Interviewer: The target is the frataxin-like iron-binding protein CyaY from Dysgonomonas.

Target sequence: MNICTNIAVVSSTDKKIVESILQDIDENFECYTDIETNNNVCELEFSSRGQFSENIMSEITGKHQGNNLYMQVLTYDLSDELVEYHIYENGRWVDKLAEKYQYKR

Starting nanobody, numbered sequentially like the target: QVQLQESGGGLVQAGGSLRLSCAASGSGFSIILMGWYRQAPGKQRELLASILGDDGIHYADSVKDRFTISRDNAKNTVYLQINSLKPEDTAVYYCNSFILISSGRITLYWGQGTQVTVSS

Computed backbone of the complex, before any changes:
């Protein structure tokens, strides 16, 4: 089973929600957290097995009921030419987009 | 060294339109996904629209039917057409992009933002 890279943008009006998400991701994945760019926004990079870990991510976001959490997650494994894109808004994961990607040089 | 540069913001009357642009510059890169966010003072930065490839488009419910995202791959540019503008659309608009760089990594970049101000 291949390792995928996940790059996430996490945004909330509540900085404590952002911090909780970061902690939960760090507990469930090998996380290479990147820097926060503005108030209540965080960027992070983490590894997952096979693909976007839908069950784990839904468990993590399910702790934060309400409409104050947005997430944008790009999941990729270029050796399998796989790019997935997942969006969390309004208390649910709303889109799952996937594209077979070929390298451009 | 990839950079994103927004343009097209400004002051506009309610009911008007603006076209925002975000151009990626540099060398040795491919754009995987581009998105637009906005942030008003005292509010969270919110996702408005994004485009993966040519047709993987998402819109936030709050701007659906008024905003259109499009992409010009030859220019490495994404656009956000924002129509029927309201005073509550006043914010700094930011683009971001997941970009494949020559090392084989995908890296996230943000622009510096462009102000949109809607007067009544």
């Amino acid at each position: 089973m291949n390792i995928c890279t996940n790059i996430a943008v996490v945004s909330s009006t509540d900085k404590k929600i952002v911090e909780s998400i970061l902690q939960d991701i760090d507990e469930n994945f090998e996380c290479y957290t990147d820097i926060e760019t503005n108030n209540n926004v965080c960027e992070l990079e983490f590894s997952s097995r096979g693909q976007f870990s839908e069950n784990i991510m839904s468990e993590i976001t399910g702790k934060h009921q309400g409409n104050n959490l947005y997430m944008q997650v790009l999941t990729y494994d270029l050796s399998d030419e796989l790019v997935e894109y997942h969006i969390y808004e309004n208390g649910r994961w709303v889109d799952k987009l996937a594209e077979k990607y070929q390298y451009k040089r | 060294q990839v950079q994103l540069q927004e343009s097209g913001g400004g002051l506009v009357q309610a009911g008007g339109s603006l076209r925002l642009s975000c151009a990626a510059s540099g060398s040795g890169f491919s754009i995987i996904l581009m998105g637009w966010y906005r942030q008003a003072p005292g509010k969270q930065r919110e996702l408005l629209a994004s485009i993966l490839g040519d047709d993987g488009i998402h819109y936030a419910d709050s701007v659906k039917d008024r905003f259109t995202i499009s992409r010009d791959n030859a220019k490495n540019t994404v656009y956000l057409q924002i129509n029927s503008l309201k005073p509550e659309d006043t914010a700094v608009y930011y683009c971001n992009s997941f970009i494949l760089i020559s090392s084989g990594r995908i890296t996230l970049y943000w622009g510096q933002g462009t102000q949109v101000t809607v007067s009544s």

Designer: The structures are predicted, and every verdict on binding is computed from their interfaces rather than measured.

Interviewer: The first step combines L52R, F98S and T107G in the binder. How does it fare?

Designer: It ranks far worse, with no reliable pose. In the starting design, CDR2's L52 rests on target L97 and E99, CDR3's F98 covers target I7, Q72 and L74, and T107 makes no lasting contact. Losing two hydrophobic side chains is a plausible cause, but the replacements can't be separated.

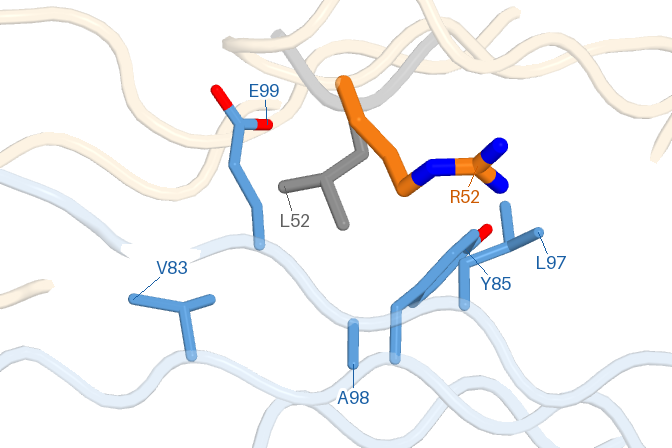
L52R laid onto the earlier pose near target Y85, L97 and E99, with the old side chain gray, the new one orange and target residues blue. The close-ups each come from a single predicted structure, whose polar contacts are dashed; the discussion ignores those that don't recur across predictions.

Interviewer: What about L33Y, H58Y and I106L together?

Designer: Predicted binding is far weaker, and the model can't place the binder with confidence. Originally, CDR1's L33 meets target L74 and Y85, CDR2's H58 touches target I87 and E89, and CDR3's I106 lies against target I7, L74 and Y76. The larger rings may crowd the interface, though no single replacement can be blamed.

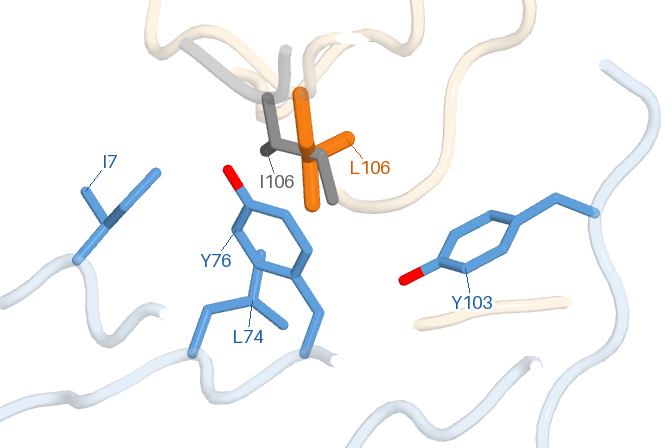
I106L beside target I7, L74, Y76 and Y103.

Interviewer: And L33I with S50G and Y59F?

Designer: The ranking holds about level, so the starting design remains the running best. I33 keeps leucine's contacts. In CDR2, G50 gives up serine's packing and hydrogen bond with target Y85, while position 59 was hardly engaged. Binder H58 also loses its hydrogen bond to target E89. Neither bond seems essential in this combination.

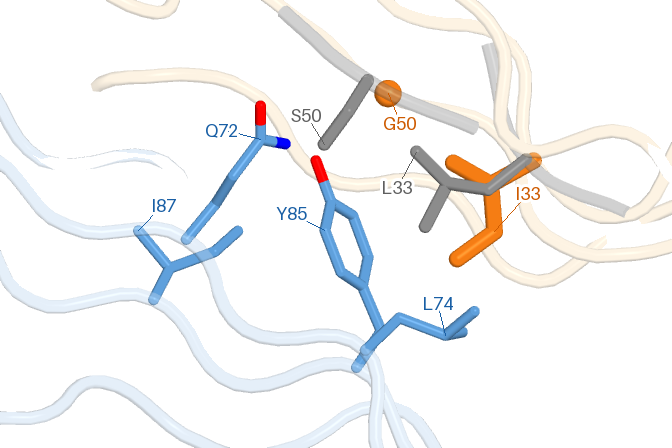
L33I and S50G near target Q72, L74, Y85 and I87.

Interviewer: What does S50Y do?

Designer: It underperforms badly in silico. No dependable pose emerges, so I can only infer that tyrosine is too bulky for the space serine occupies against target Y85.

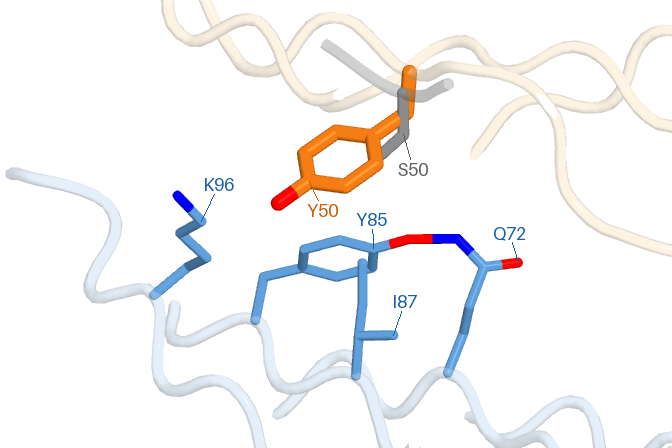
S50Y with target Q72, Y85, I87 and K96.

Interviewer: Next is L100S, in CDR3.

Designer: Predicted affinity is essentially unchanged. Leucine's packing against target Y101 and Y103 gives way to a serine hydrogen bond with Y101, and binder H58 loses its bond to target E89. This spot seems to accept either chemistry. The running best keeps leucine.

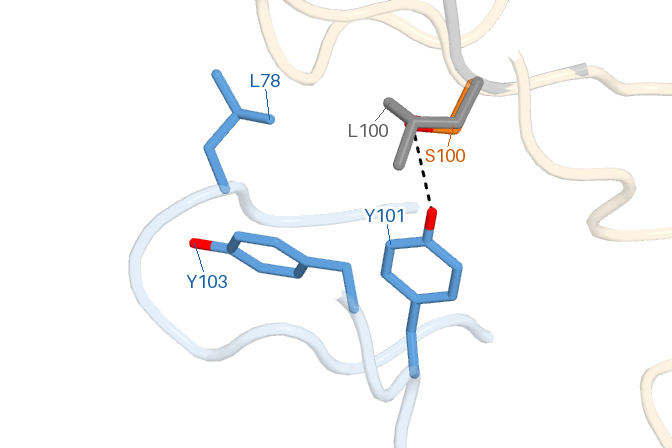
L100S near target L78, Y101 and Y103.

Interviewer: How does S50H compare with the running best?

Designer: By the model, it is far less likely to bind. Histidine still packs and hydrogen-bonds with target Y85 and even reaches I87, but binder L52 loses touch with target E99. As with tyrosine, the ring may need too much room, whatever contacts it adds.

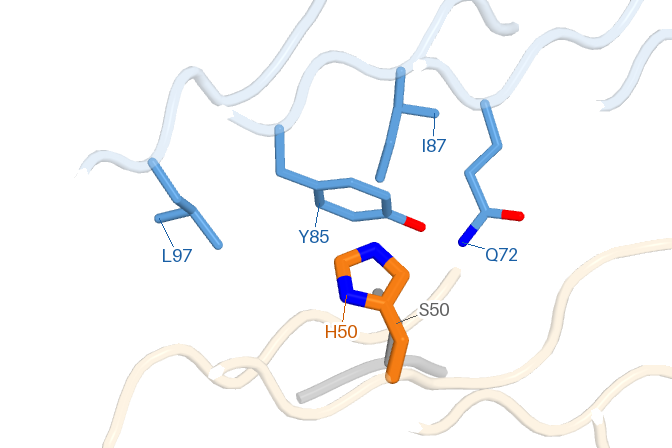
S50H among target Q72, Y85, I87 and L97.

Interviewer: And S50P?

Designer: That ranks worse. Proline touches target Y85 but cannot hydrogen-bond to it, and target L97 exchanges binder L52 for I57 as a neighbor. Since the glycine variant held level without that bond, proline's rigid backbone may be the problem.

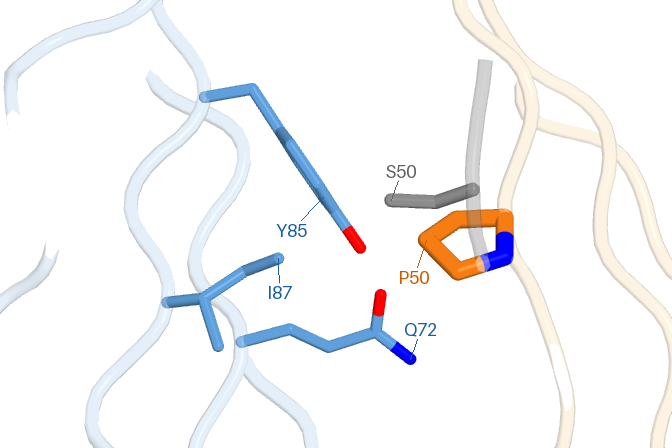
S50P beside target Q72, Y85 and I87.

Interviewer: What happens with I106L alone?

Designer: Predicted binding is weaker. Leucine still meets target I7, L74 and Y76, but the backbone hydrogen bond to Y76 disappears. A new bond from framework Q39 to the backbone of target N39 doesn't compensate. Isoleucine branches closer to the main chain, which may hold this stretch of CDR3 in a more suitable shape.

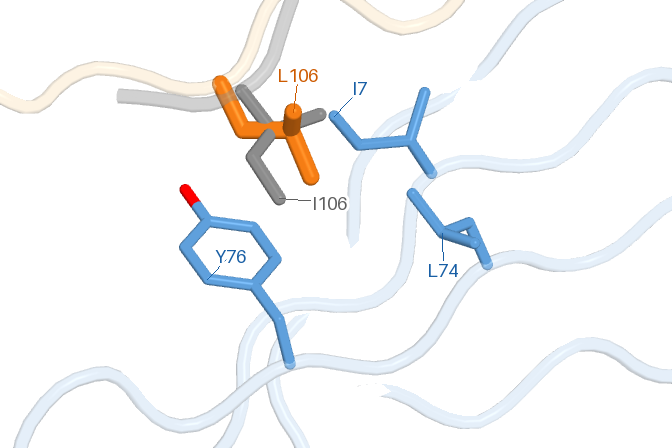
I106L against target I7, L74 and Y76.

Interviewer: The next step is G56K, in CDR2.

Designer: It outperforms the starting design in silico and becomes the running best. Glycine only grazed target L97. Lysine lays its long chain against L97 and A98 and forms a salt bridge with E99, so both its hydrocarbon stem and its positive tip find partners. Framework Q39 also settles against target N39.

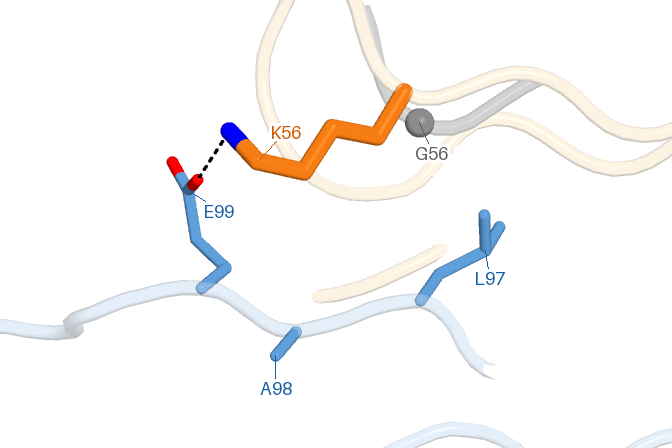
G56K with target L97, A98 and E99.

Interviewer: With K56 in place, what does G53R do?

Designer: Predicted affinity is lower. Glycine at this CDR2 position only brushed target E99, and arginine leans on target Y101 instead of pairing with that acid. Binder L52 loses target A98 and E99, L33 loses target L74, and binder D54 comes close to the like-charged E99. The loop may need glycine's flexibility or small size.

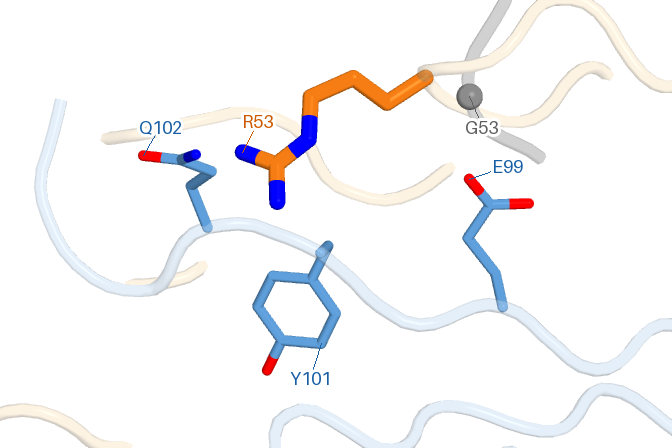
G53R near target E99, Y101 and Q102.

Interviewer: And S102G, in CDR3?

Designer: It ranks about the same and isn't carried forward. Serine and glycine both just skim target Y103, so the side chain appears to contribute little.

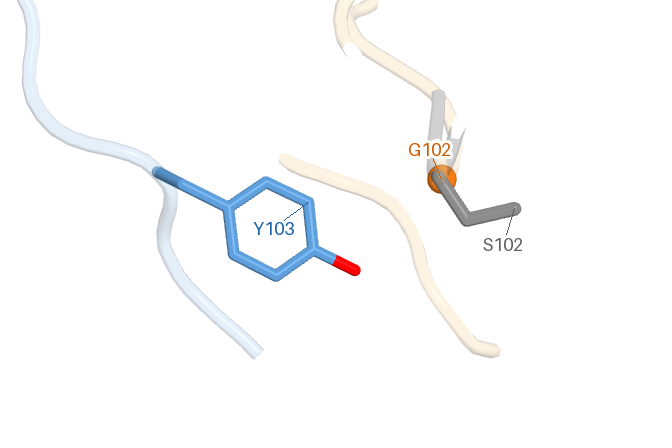
S102G next to target Y103.

Interviewer: What about K56R?

Designer: It underperforms the running best in silico. Arginine touches target L97 and hydrogen-bonds to its backbone, but gives up the A98 contact and the E99 salt bridge. Binder I32, L33 and Y37 also lose packing. Positive charge alone seems insufficient, and lysine's narrower tip may fit better.

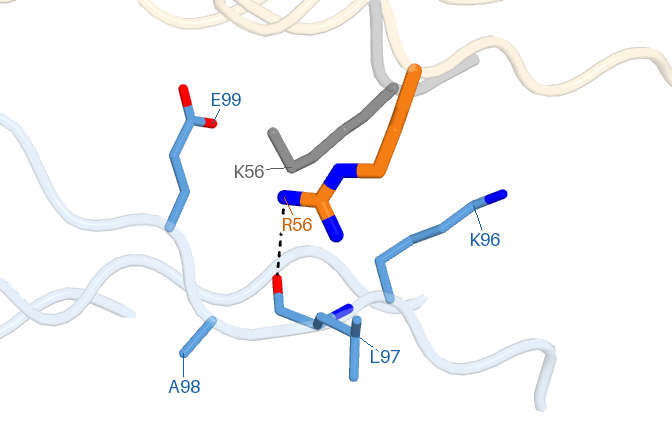
K56R alongside target K96, L97, A98 and E99.

Interviewer: How does I106Q turn out?

Designer: It ranks far worse, and no convincing pose is found. Isoleucine sat on the hydrophobic patch of target I7, L74 and Y76, which probably suits a polar amide poorly. With the leucine result, this suggests that both shape and hydrophobicity matter here.

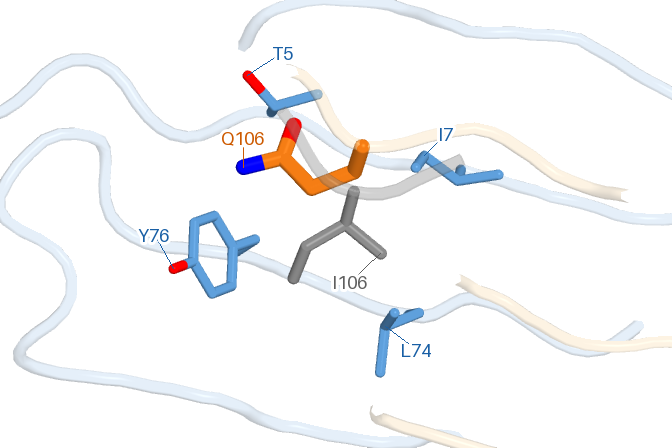
I106Q near target T5, I7, L74 and Y76.

Interviewer: Then comes I101T, in CDR3.

Designer: Predicted binding is stronger, making this the running best. Both residues scarcely reach target Y103, so their own contacts don't explain it. Elsewhere, binder F98 gains packing with target Y85 and H58 with target L97, while a few contacts lapse, including S50's hydrogen bond. The effect may be indirect, through the loop's shape.

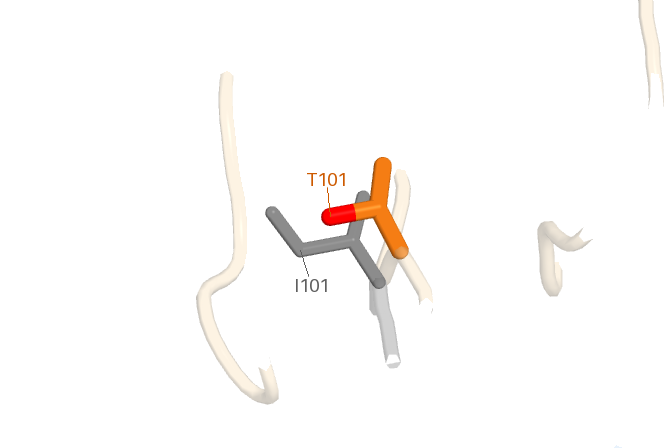
I101T, with no target residue close enough to be drawn.

Interviewer: What of K56G, T101N and R105I together?

Designer: The model finds that combination less likely to bind. Two salt bridges vanish: binder K56 with target E99, and CDR3's R105 with target E45. I105 only grazes target Y76, and N101 makes no lasting contact. The loss fits lysine's earlier benefit, but this step doesn't isolate R105's worth.

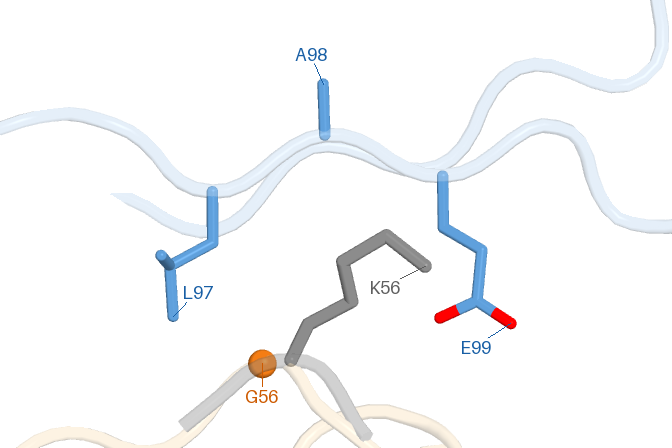
K56G beside target L97, A98 and E99.

Interviewer: And F98Y?

Designer: Predicted affinity falls. Tyrosine keeps target I7 and L74 and adds hydrogen bonds to Q72 and the I7 backbone, but loses Y85. Framework Q44 and E46 come away from target Y70, as does R45 from target V41, while binder Y37 and L47 pick up Y70. Accommodating the hydroxyl may shift the binder's whole face.

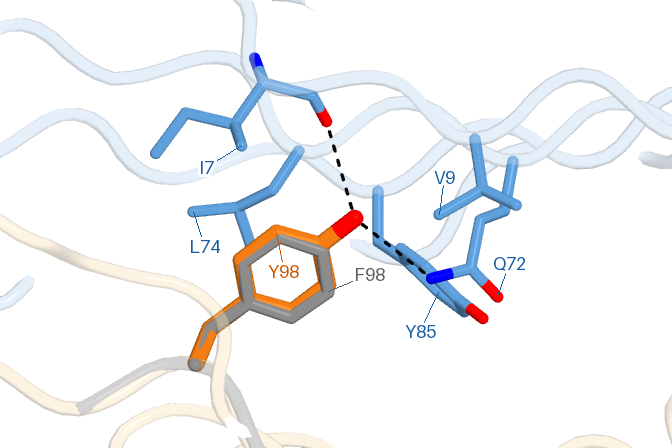
F98Y among target I7, V9, Q72, L74 and Y85.

Interviewer: How about S30R, D54E and T107E?

Designer: Together they rank better and become the running best. In CDR1, S30 hardly reached target Y101, whereas R30 hydrogen-bonds to the backbone of target Q102 and lies against target R105, despite their like charges. Binder E54 remains marginal to target E99, and E107 has no stable partner. Binder S50 regains its bond to target Y85, and L52 gains target V83. R30 makes the clearest new contacts, but the credit belongs to the group.

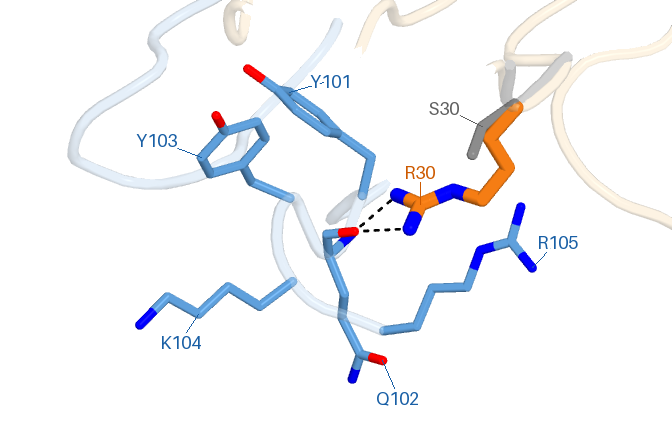
S30R near target Y101, Q102, Y103 and R105.

Interviewer: Which design is best overall?

Designer: That last one, carrying S30R, D54E, G56K, I101T and T107E. It ranks far better than the start, and its predicted interface is confident.

Final sequence: QVQLQESGGGLVQAGGSLRLSCAASGSGFRIILMGWYRQAPGKQRELLASILGEDKIHYADSVKDRFTISRDNAKNTVYLQINSLKPEDTAVYYCNSFILTSSGRIELYWGQGTQVTVSS

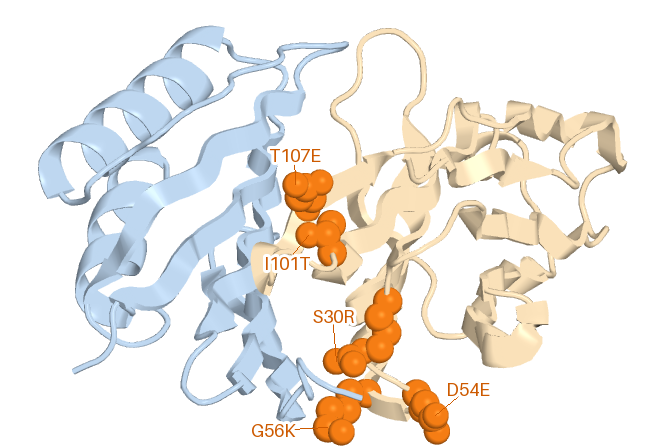
The whole final complex, with the target pale blue, the binder pale orange and side chains that differ from the start as orange spheres.

Interviewer: So what does this target want from a binder?

Designer: The predictions favor hydrophobic cover for the target's strands around I7, L74, Y76 and Y85, with phenylalanine at binder position 98 and isoleucine at 106. Binder L33 and L52 extend that cover. In CDR2, they favor a small residue at 50, glycine at 53, and lysine at 56 to meet target E99. Threonine is preferred to isoleucine at 101, while 100 and 102 tolerate the smaller residues tried. R30 reaches the target's tail, though it is favored only as part of a group.

The modelled interface also includes binder R105 paired with target E45, and framework contacts from Y37, Q44 through L47, and W110, none of them tested individually.

The predictions argue against rings or proline at 50, arginine at 53 or 56, tyrosine at 98, and leucine or glutamine at 106. An added contact is no assurance of stronger predicted binding when neighboring residues lose theirs.